# Fitting a minibinder to a phage tail assembly chaperone

How do you cover a greasy patch whose rim carries charges of both signs? That is the problem posed by this site on a phage tail assembly chaperone. One helix displays leucine, phenylalanine and isoleucine side chains around a glycine, with lysines, arginines and an aspartate-rich loop nearby. A binder has to fit the nonpolar surface while leaving the polar groups either a partner or access to water.

The target sequence: MKDLLNTSAALDDLLMDEDVLTNGRWIRPDPDRDLRILTKPLGDDYTDMQARLQRKAAQGFGGDTSRLPAAQKRQINAKCLIKHALVNVENCVIGGQELDFDAFCALIQEPRGQKLLGLAFIAANMATDADADELKEAEGN

The starting design, a helical minibinder of 87 residues: SRRERRLARERAELVEAQLADTEREQAKVKSPSVKEQYDLVAEGVRAAGESDDPADLAGYWALVDDPEVRKLFLKLYKEYYRWKEAQ

A model of the two together, with the target as the first chain:
């Protein structure tokens, strides 16, 4: 029985939080910046949409998605992230203005916003983890 | 100052270790397109080291899609911030 208790306790950390899947989690993906992103973890909806859009885009390459141009890959991935993961943003200050969520989503789809897009993806990956740091930032709300 | 030179040397050592890790993982794959994704990770590692800003690495995330490349990418991103916090 004691082996089963240790084994059972070790497996609980493999389960995803249902509230996080539904409502997302506030993540601070860059410890040196105040940017916070409310995001769901990347899930099957993201993966299915990405595959569908990449197949459509690759029709001119015989379906070979590895031939897609970098700009097109970024655009597809940004659309999937916005549709299925991103929920909100805070402390995104550009040019002296705090961007609202719609402006943030528009910016990450532009070439000049590619670092912000990268941070948004990192935040979505972190939202899967139940790290104490993310919990501390959520409490700060 | 002497502190600034020590930190720059330690940063260069971190970057060289991360490039070595990237090359080691790249050598395990035969797919040219996956090898190109590891090249993008290496480019991001160098950019982050030059700017001392891991956001320059983060900007490459949307261009990599192989699961093992993404796993390494995230490991290196977190390593850089752990090193910065230990300063």

Every structure and every verdict on binding here comes from computation, not experiment. Each design is made from, and compared with, the best one so far, called the reference.

## 1. Y77W

Following Y77W, the binder is predicted to bind the target far more weakly. Tyr77, on binder helix 4, hydrogen-bonds to the backbone of target Pro29 and rests against target Ile122. Tryptophan touches both residues but loses the hydrogen bond. The likely lesson is that a larger ring cannot replace a well-placed hydroxyl. The starting design remains the reference.

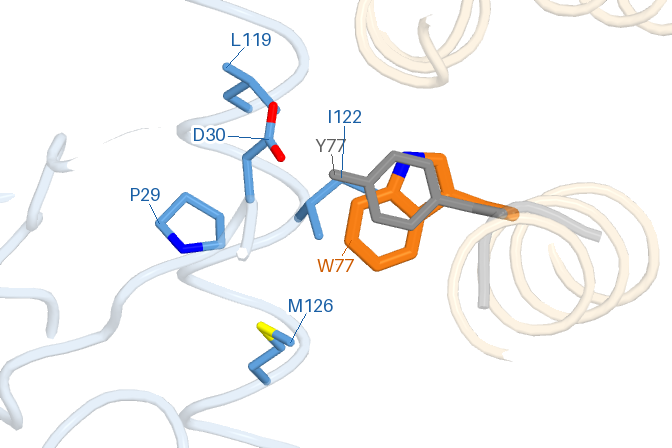
Y77W, with the old side chain in gray, the new one in orange, and target Pro29, Asp30, Leu119, Ile122 and Met126 in blue. Dashes in these pictures mark polar contacts in a single prediction; a bond that most other predictions lack is treated as absent in the text.

## 2. K84E

When you put K84E into the binder, predicted affinity for the target falls. Lys84, farther along helix 4, forms a salt bridge with Asp32 in the target's acidic loop. Glutamate sets a negative charge beside that aspartate, presumably turning attraction into repulsion. A new salt bridge between binder Asp65 and target Lys73 does not make up the loss, so Lys84 stays.

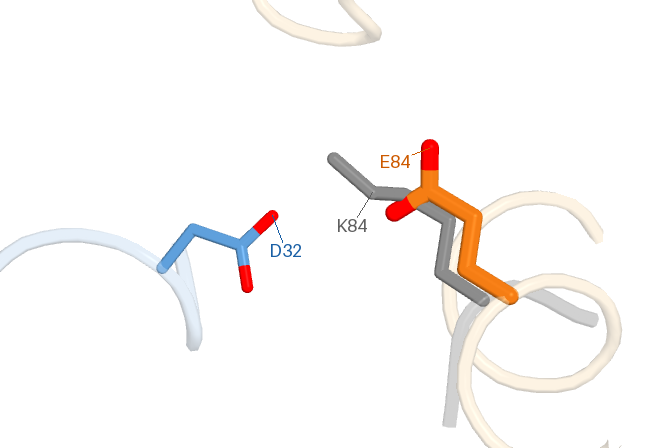
K84E beside target Asp32.

## 3. A62L

With A62L, modelled binding goes up. Ala62, on binder helix 3, sits against target Leu117 and Phe121 while its backbone hydrogen-bonds to target Asn77. Leucine keeps the nonpolar contacts and, in place of that bond, leans on target Arg74 and Asn77.

The gain may reflect fuller packing, though the surroundings shift too. Binder Asp65, Phe73 and Leu74 pick up target Lys73, Ile122 and Asn125, respectively, while binder Tyr81 loses its hydrogen bond to target Asp30. This design becomes the reference.

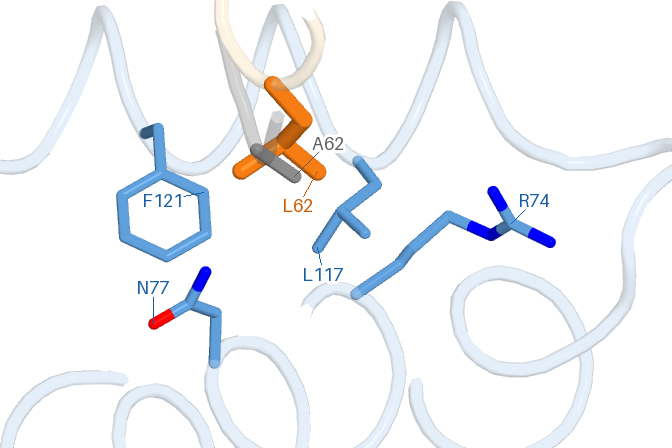
A62L among target Arg74, Asn77, Leu117 and Phe121.

## 4. L62F/Y77F/R82T/E85D

The short version for L62F/Y77F/R82T/E85D: much worse predicted binding. The variant cannot be placed reliably on the target, so its contacts are unknown. In the reference, binder Arg82 has no steady partner and Glu85 only grazes target Pro31, which makes the other mutations the likelier suspects. Phe62 may crowd the space the binder's leucine fills, and Phe77 lacks the hydroxyl that bonds to target Pro29. Their effects cannot be separated, and none of the mutations is kept.

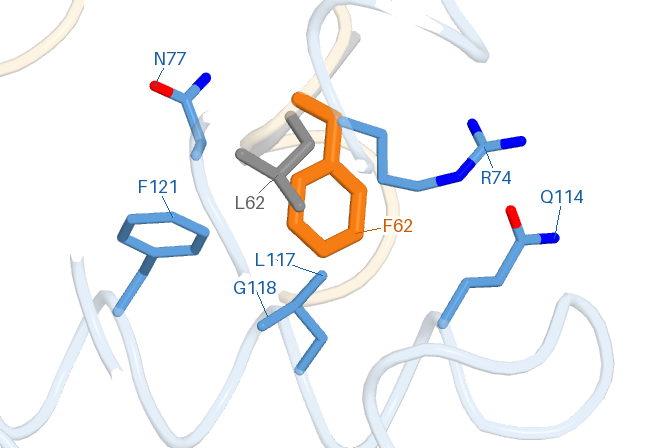
L62F with target Arg74, Asn77, Leu117, Gly118 and Phe121.

## 5. W61S

For the W61S variant, the computed strength of binding grows. Trp61, on binder helix 3, lies across target Phe121 and Asn125. The much smaller serine touches target Phe121 and Ile122 and hydrogen-bonds to the backbone of target Gly118.

Glycine leaves its backbone accessible, so a short polar side chain may suit this spot better than a broad ring. New contacts also form between binder Pro54 and target Asp32, binder Leu63 and target Ala70, and binder Arg70 and target Phe121. The reference now carries Ser61 and Leu62.

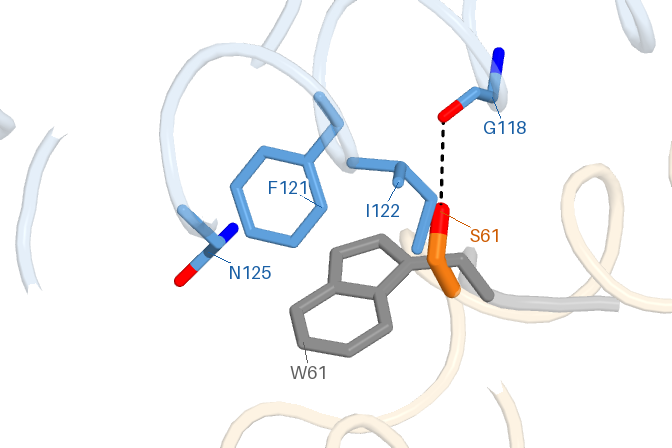
W61S facing target Gly118, Phe121, Ile122 and Asn125.

## 6. L62G

Following L62G, the binder is expected to hold the target more weakly. Leucine's contacts with target Asn77, Leu117 and Phe121 give way to just a backbone hydrogen bond with Asn77. Uncovering that nonpolar surface is the probable cost, and glycine's flexibility may also loosen the binder helix. The reference keeps Leu62.

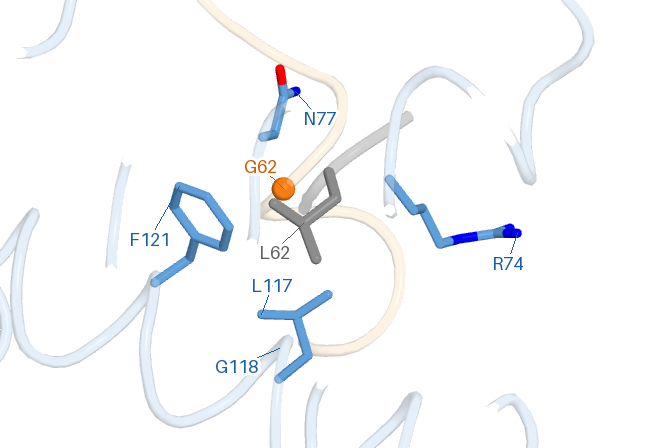
L62G with target Arg74, Asn77, Leu117, Gly118 and Phe121.

## 7. F73V

When you put F73V into the binder, predicted affinity falls sharply. Phe73 reaches from helix 4 to target Ile122, whereas valine makes no lasting contact with the target. Being hydrophobic is apparently not enough without the reach. Binder Pro54 also loses touch with target Asp30 and Asp32, and a new salt bridge from binder Lys78 to target Asp131 does not rescue the design. Phe73 stays.

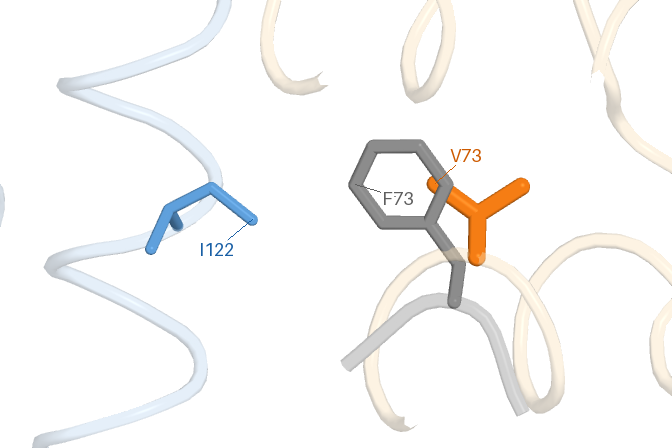
F73V opposite target Ile122.

## 8. P54I/G59A/L62A/R82M

What happens to predicted binding with P54I/G59A/L62A/R82M is that it goes up. At the start of binder helix 3, Ile54 lies against target Asp30 and Pro31, where proline meets Asp30 and Asp32. Binder Gly59 only skims target Gln114, Lys115 and Gly118, but alanine settles against Lys115. Binder Ala62 regains its backbone hydrogen bond to target Asn77 and still covers target Leu117 and Phe121. Binder position 82 has no steady target contact as either arginine or methionine.

Nearby, binder Leu63 gains target Lys73 and Arg74, and binder Asp65 hydrogen-bonds to target Gln50, while binder Ser61 and Arg70 let go of target Phe121. Helix 3 may be seated better overall, but no single mutation can take the credit. All four enter the reference.

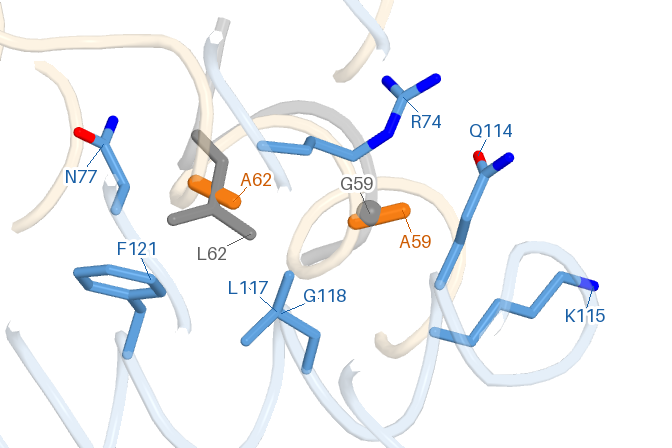
L62A and G59A with target Asn77, Gln114, Lys115, Leu117, Gly118 and Phe121.

## 9. D53E/A58G/S61E/L63F

The short version for D53E/A58G/S61E/L63F: worse binding is expected. Binder Glu53 behaves like the aspartate, pairing with target Arg33 close to the like charge of target Asp30. On helix 3, Gly58 loses alanine's snug fit against target Gly118 and Leu119. Binder Glu61 touches target Phe121 but lacks serine's hydrogen bond, and binder Phe63 keeps target Ala70 while dropping Lys73 and Arg74.

The backbone bond from binder Ala62 to target Asn77 disappears too. The damage seems spread along the helix, and the reference is unchanged.

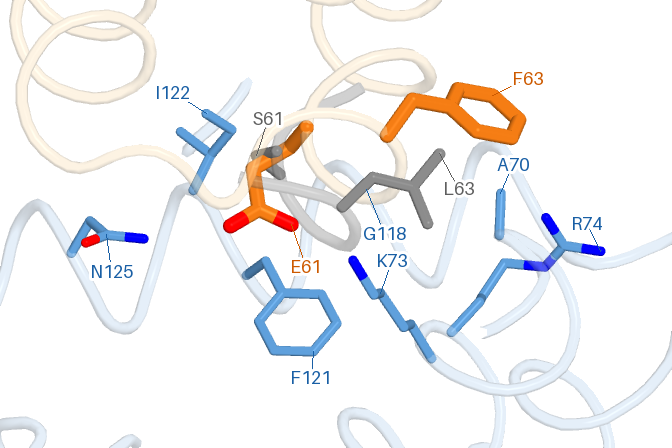
S61E and L63F with target Ala70, Lys73, Arg74, Gly118, Phe121 and Ile122.

## 10. Y81F

For the Y81F variant, the modelled strength of binding persists at about the same level. Binder Tyr81 hydrogen-bonds to the backbone of target Arg28 and lays its ring against target Pro29, Asp30, Pro31 and Met126. Phenylalanine loses the bond, keeps the ring contacts and adds target Leu135. Either the ring does most of the work or the added contact offsets the missing hydroxyl. With no clear gain, Tyr81 stays.

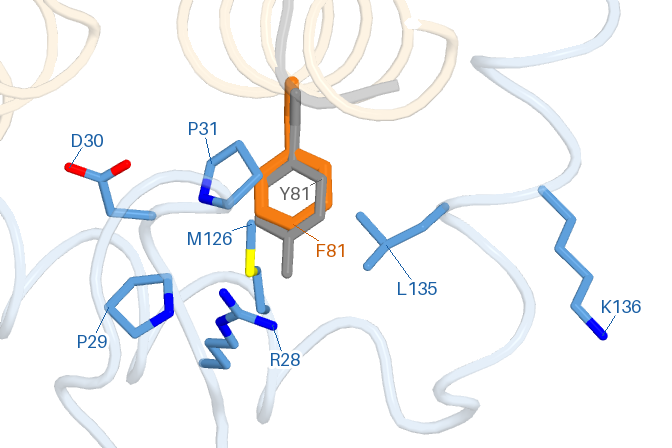
Y81F with target Arg28, Pro29, Asp30, Pro31, Met126 and Leu135.

## 11. A58Q

Following A58Q, the binder is predicted to bind far more weakly, and no trustworthy model of the complex emerges. In the reference, the methyl group of binder Ala58 sits directly against target Gly118 and Leu119. The helices approach closely here, probably leaving no room for glutamine's longer, polar side chain. Ala58 is retained.

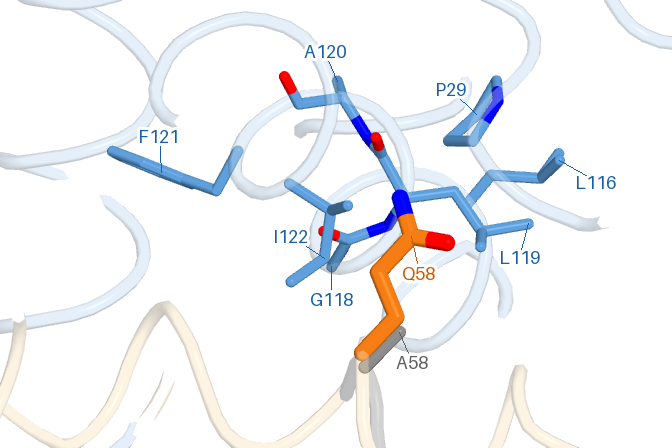
A58Q laid onto the reference's pose, with target Gly118, Leu119, Phe121 and Ile122.

## 12. D53E/A62L/D65A/E85Y

When you put D53E/A62L/D65A/E85Y into the binder, computed affinity drops steeply, and the binder's placement becomes uncertain. In the reference, Asp65 reaches from a binder loop to hydrogen-bond with target Gln50, Gln54 and Asn77 and form a salt bridge with target Lys73. An alanine side chain can do none of that.

The other mutations alter the binder residues facing target Arg33 (position 53), Leu117 and Phe121 (position 62) and, marginally, Pro31 (position 85). Losing the polar network is a plausible cause, but this design does not isolate it. Nothing is carried forward.

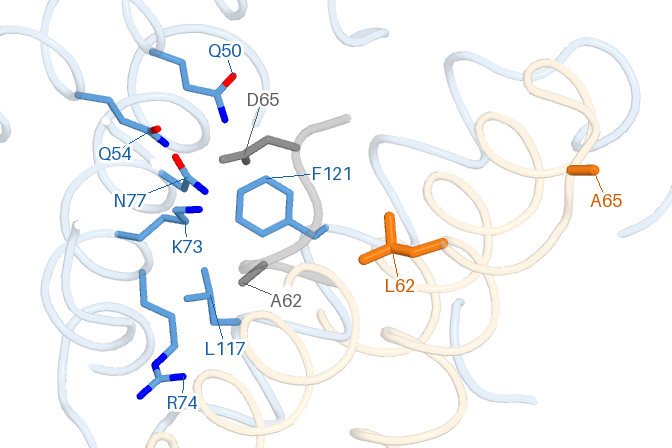
D65A and A62L laid onto the reference's pose, with target Gln50, Gln54, Lys73, Asn77, Leu117 and Phe121.

## 13. S61M

With S61M, predicted binding more or less stays put. Binder Ser61 hydrogen-bonds to the backbone of target Gly118 and touches target Ile122. Methionine gives up the bond and spreads over target Phe121, Ile122 and Asn125, apparently an even trade. The position therefore need not be small, and a flexible chain may adapt more easily than tryptophan's rigid ring. The reference keeps serine.

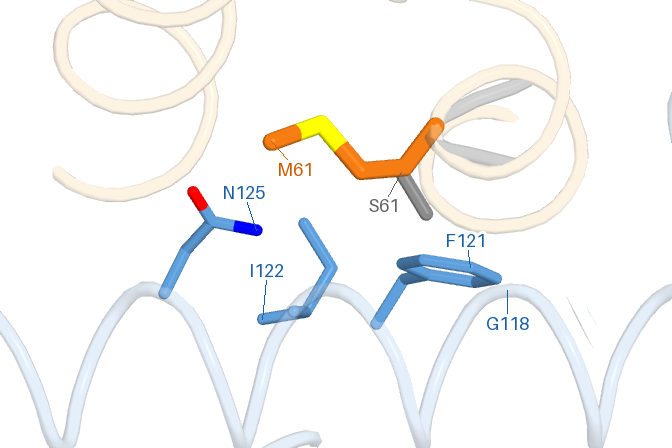
S61M facing target Gly118, Phe121, Ile122 and Asn125.

## 14. A62L

The short version for A62L on the current reference: far worse predicted binding, with no dependable bound arrangement. The same mutation helps in design 3, but the binder has since changed at positions 54, 59, 61 and 82. One reading is that helix 3 now sits with Ala62 fitted so closely to target Asn77, Leu117 and Phe121 that leucine has no room. There are no reliable new contacts to confirm this. Ala62 stays.

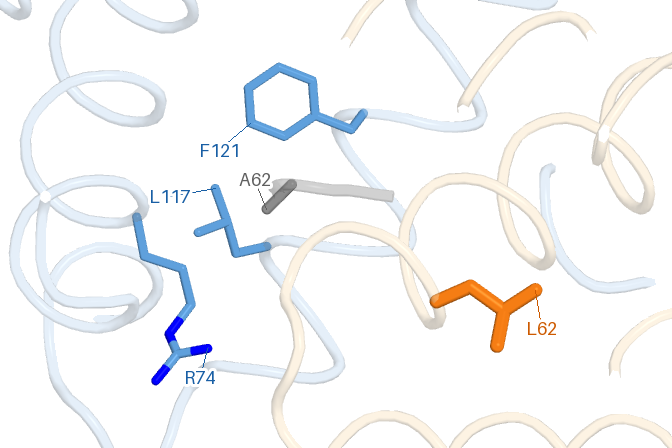
A62L laid onto the reference's pose, with target Arg74, Leu117 and Phe121.

## 15. L63V/L74K/Y77M/K84M

For the L63V/L74K/Y77M/K84M variant, the expected strength of binding shrinks greatly. Binder Val63 holds target Ala70 and Arg74 but no longer reaches Lys73. Binder Lys74 stays against target Asn125 and turns leucine's contact with target Asp129 into a salt bridge. Binder Met77 keeps target Ile122 but loses Met126 and the hydrogen bond to Pro29. Binder Met84 touches target Pro31 and Asp32 without lysine's charge pairing.

The loss at position 77 echoes design 1 and may matter most, though the blame cannot be assigned. The reference stands.

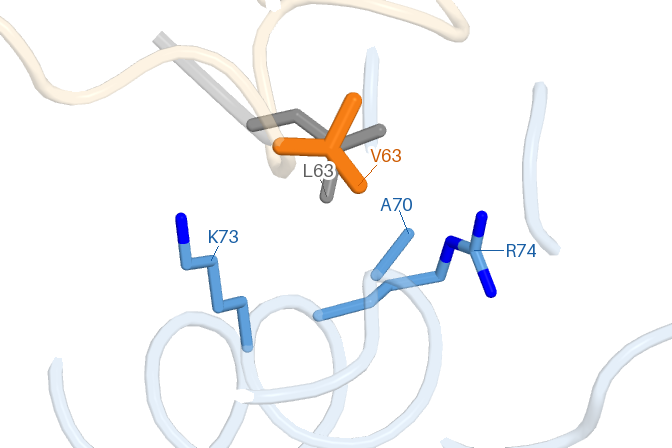
L63V beside target Ala70, Lys73 and Arg74.

## 16. K84Y

Following K84Y, the binder is predicted to bind about as strongly as before. Binder Lys84 rests on target Pro31 and pairs with target Asp32, while tyrosine merely brushes both. The salt bridge thus looks dispensable here, suggesting that the penalty for K84E owes more to repulsion than to lost attraction. Lysine is kept.

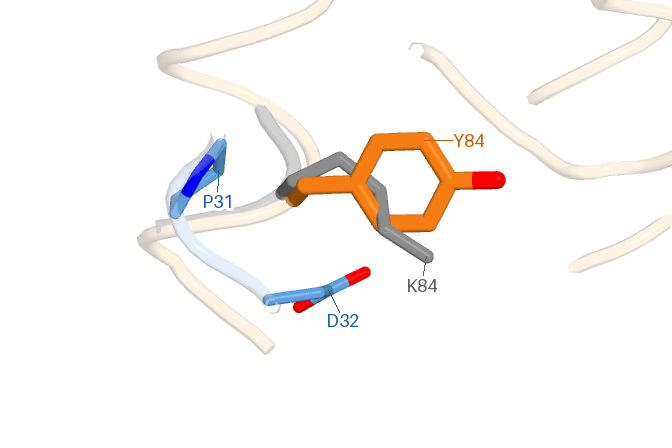
K84Y near target Pro31 and Asp32.

## 17. R70L

When you put R70L into the binder, modelled affinity roughly holds. Arg70, on helix 4, has only glancing contact with target Leu42, Tyr46 and Asn125, and leucine is similarly loose against target Phe121 and Asn125. Some helix 3 contacts shuffle, with target Phe121 passing from binder Ala62 to Ser61. Position 70 appears peripheral, and the mutation is not adopted.

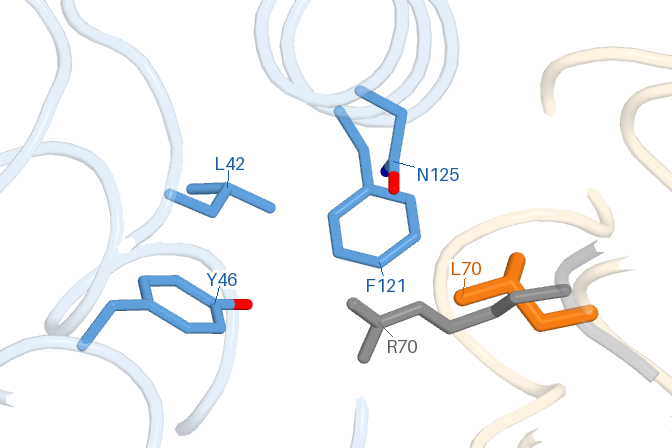
R70L with target Leu42, Tyr46, Phe121 and Asn125.

## 18. A59L

What happens to computed binding with A59L is that it stays about level. Binder Ala59 touches target Lys115, and leucine extends that contact to target Gln114. Meanwhile binder Ala55 loses its hold on target Lys115, which may cancel any benefit. The reference keeps alanine.

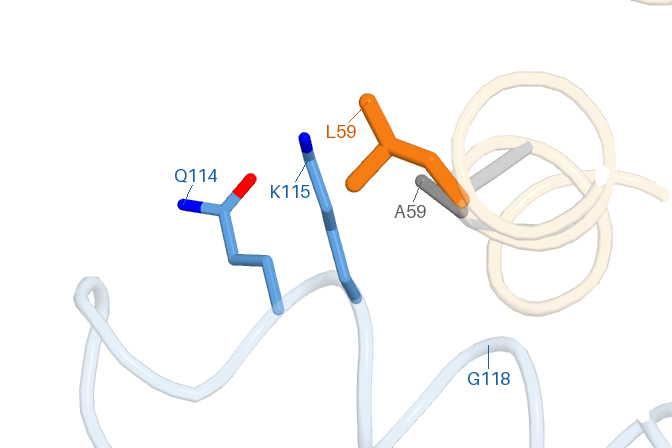
A59L beside target Gln114, Lys115 and Gly118.

## What this target wants from a binder

The best overall is design 8, predicted to bind far better than the start and with a confidently modelled interface. It differs from the start by P54I/G59A/W61S/R82M, position 62 having returned to alanine.

Its sequence: SRRERRLARERAELVEAQLADTEREQAKVKSPSVKEQYDLVAEGVRAAGESDDIADLAAYSALVDDPEVRKLFLKLYKEYYMWKEAQ

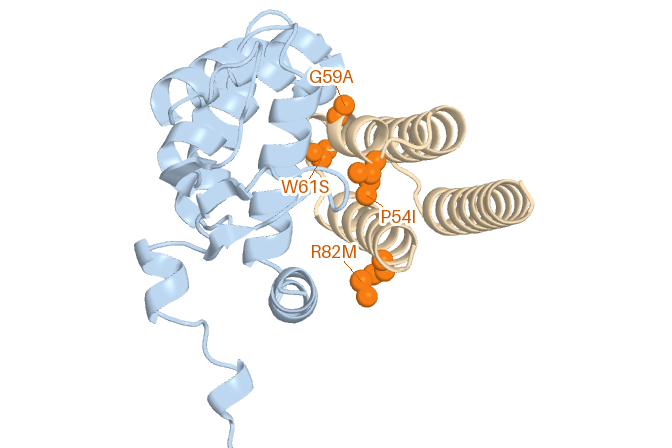
The whole final complex, with the target in pale blue, the binder in pale orange and the side chains of P54I/G59A/W61S/R82M as orange spheres.

The predictions favor a binder helix 3 that lies close against the target around Gly118. That means alanine at binder position 58, and serine or methionine at 61, where tryptophan does less well. Position 62 should cover target Leu117 and Phe121, but its best size depends on the surrounding sequence: leucine helps in the starting design, while the final one strongly prefers alanine. Binder Leu63 and Asp65 extend the interface around target Lys73, though neither is tested alone.

On helix 4, the predictions favor Phe73 for its reach to target Ile122 and Tyr77 for its hydrogen bond to the backbone of target Pro29. Either tyrosine or phenylalanine serves at binder position 81, against the target's loop. There is latitude at the binder's edges, where 59 and 70 accept leucine and 84 accepts tyrosine.

In the binder, the predictions argue against a long side chain at 58, glycine at 62, a short side chain at 73, replacing the tyrosine at 77, and a negative charge at 84 next to target Asp32.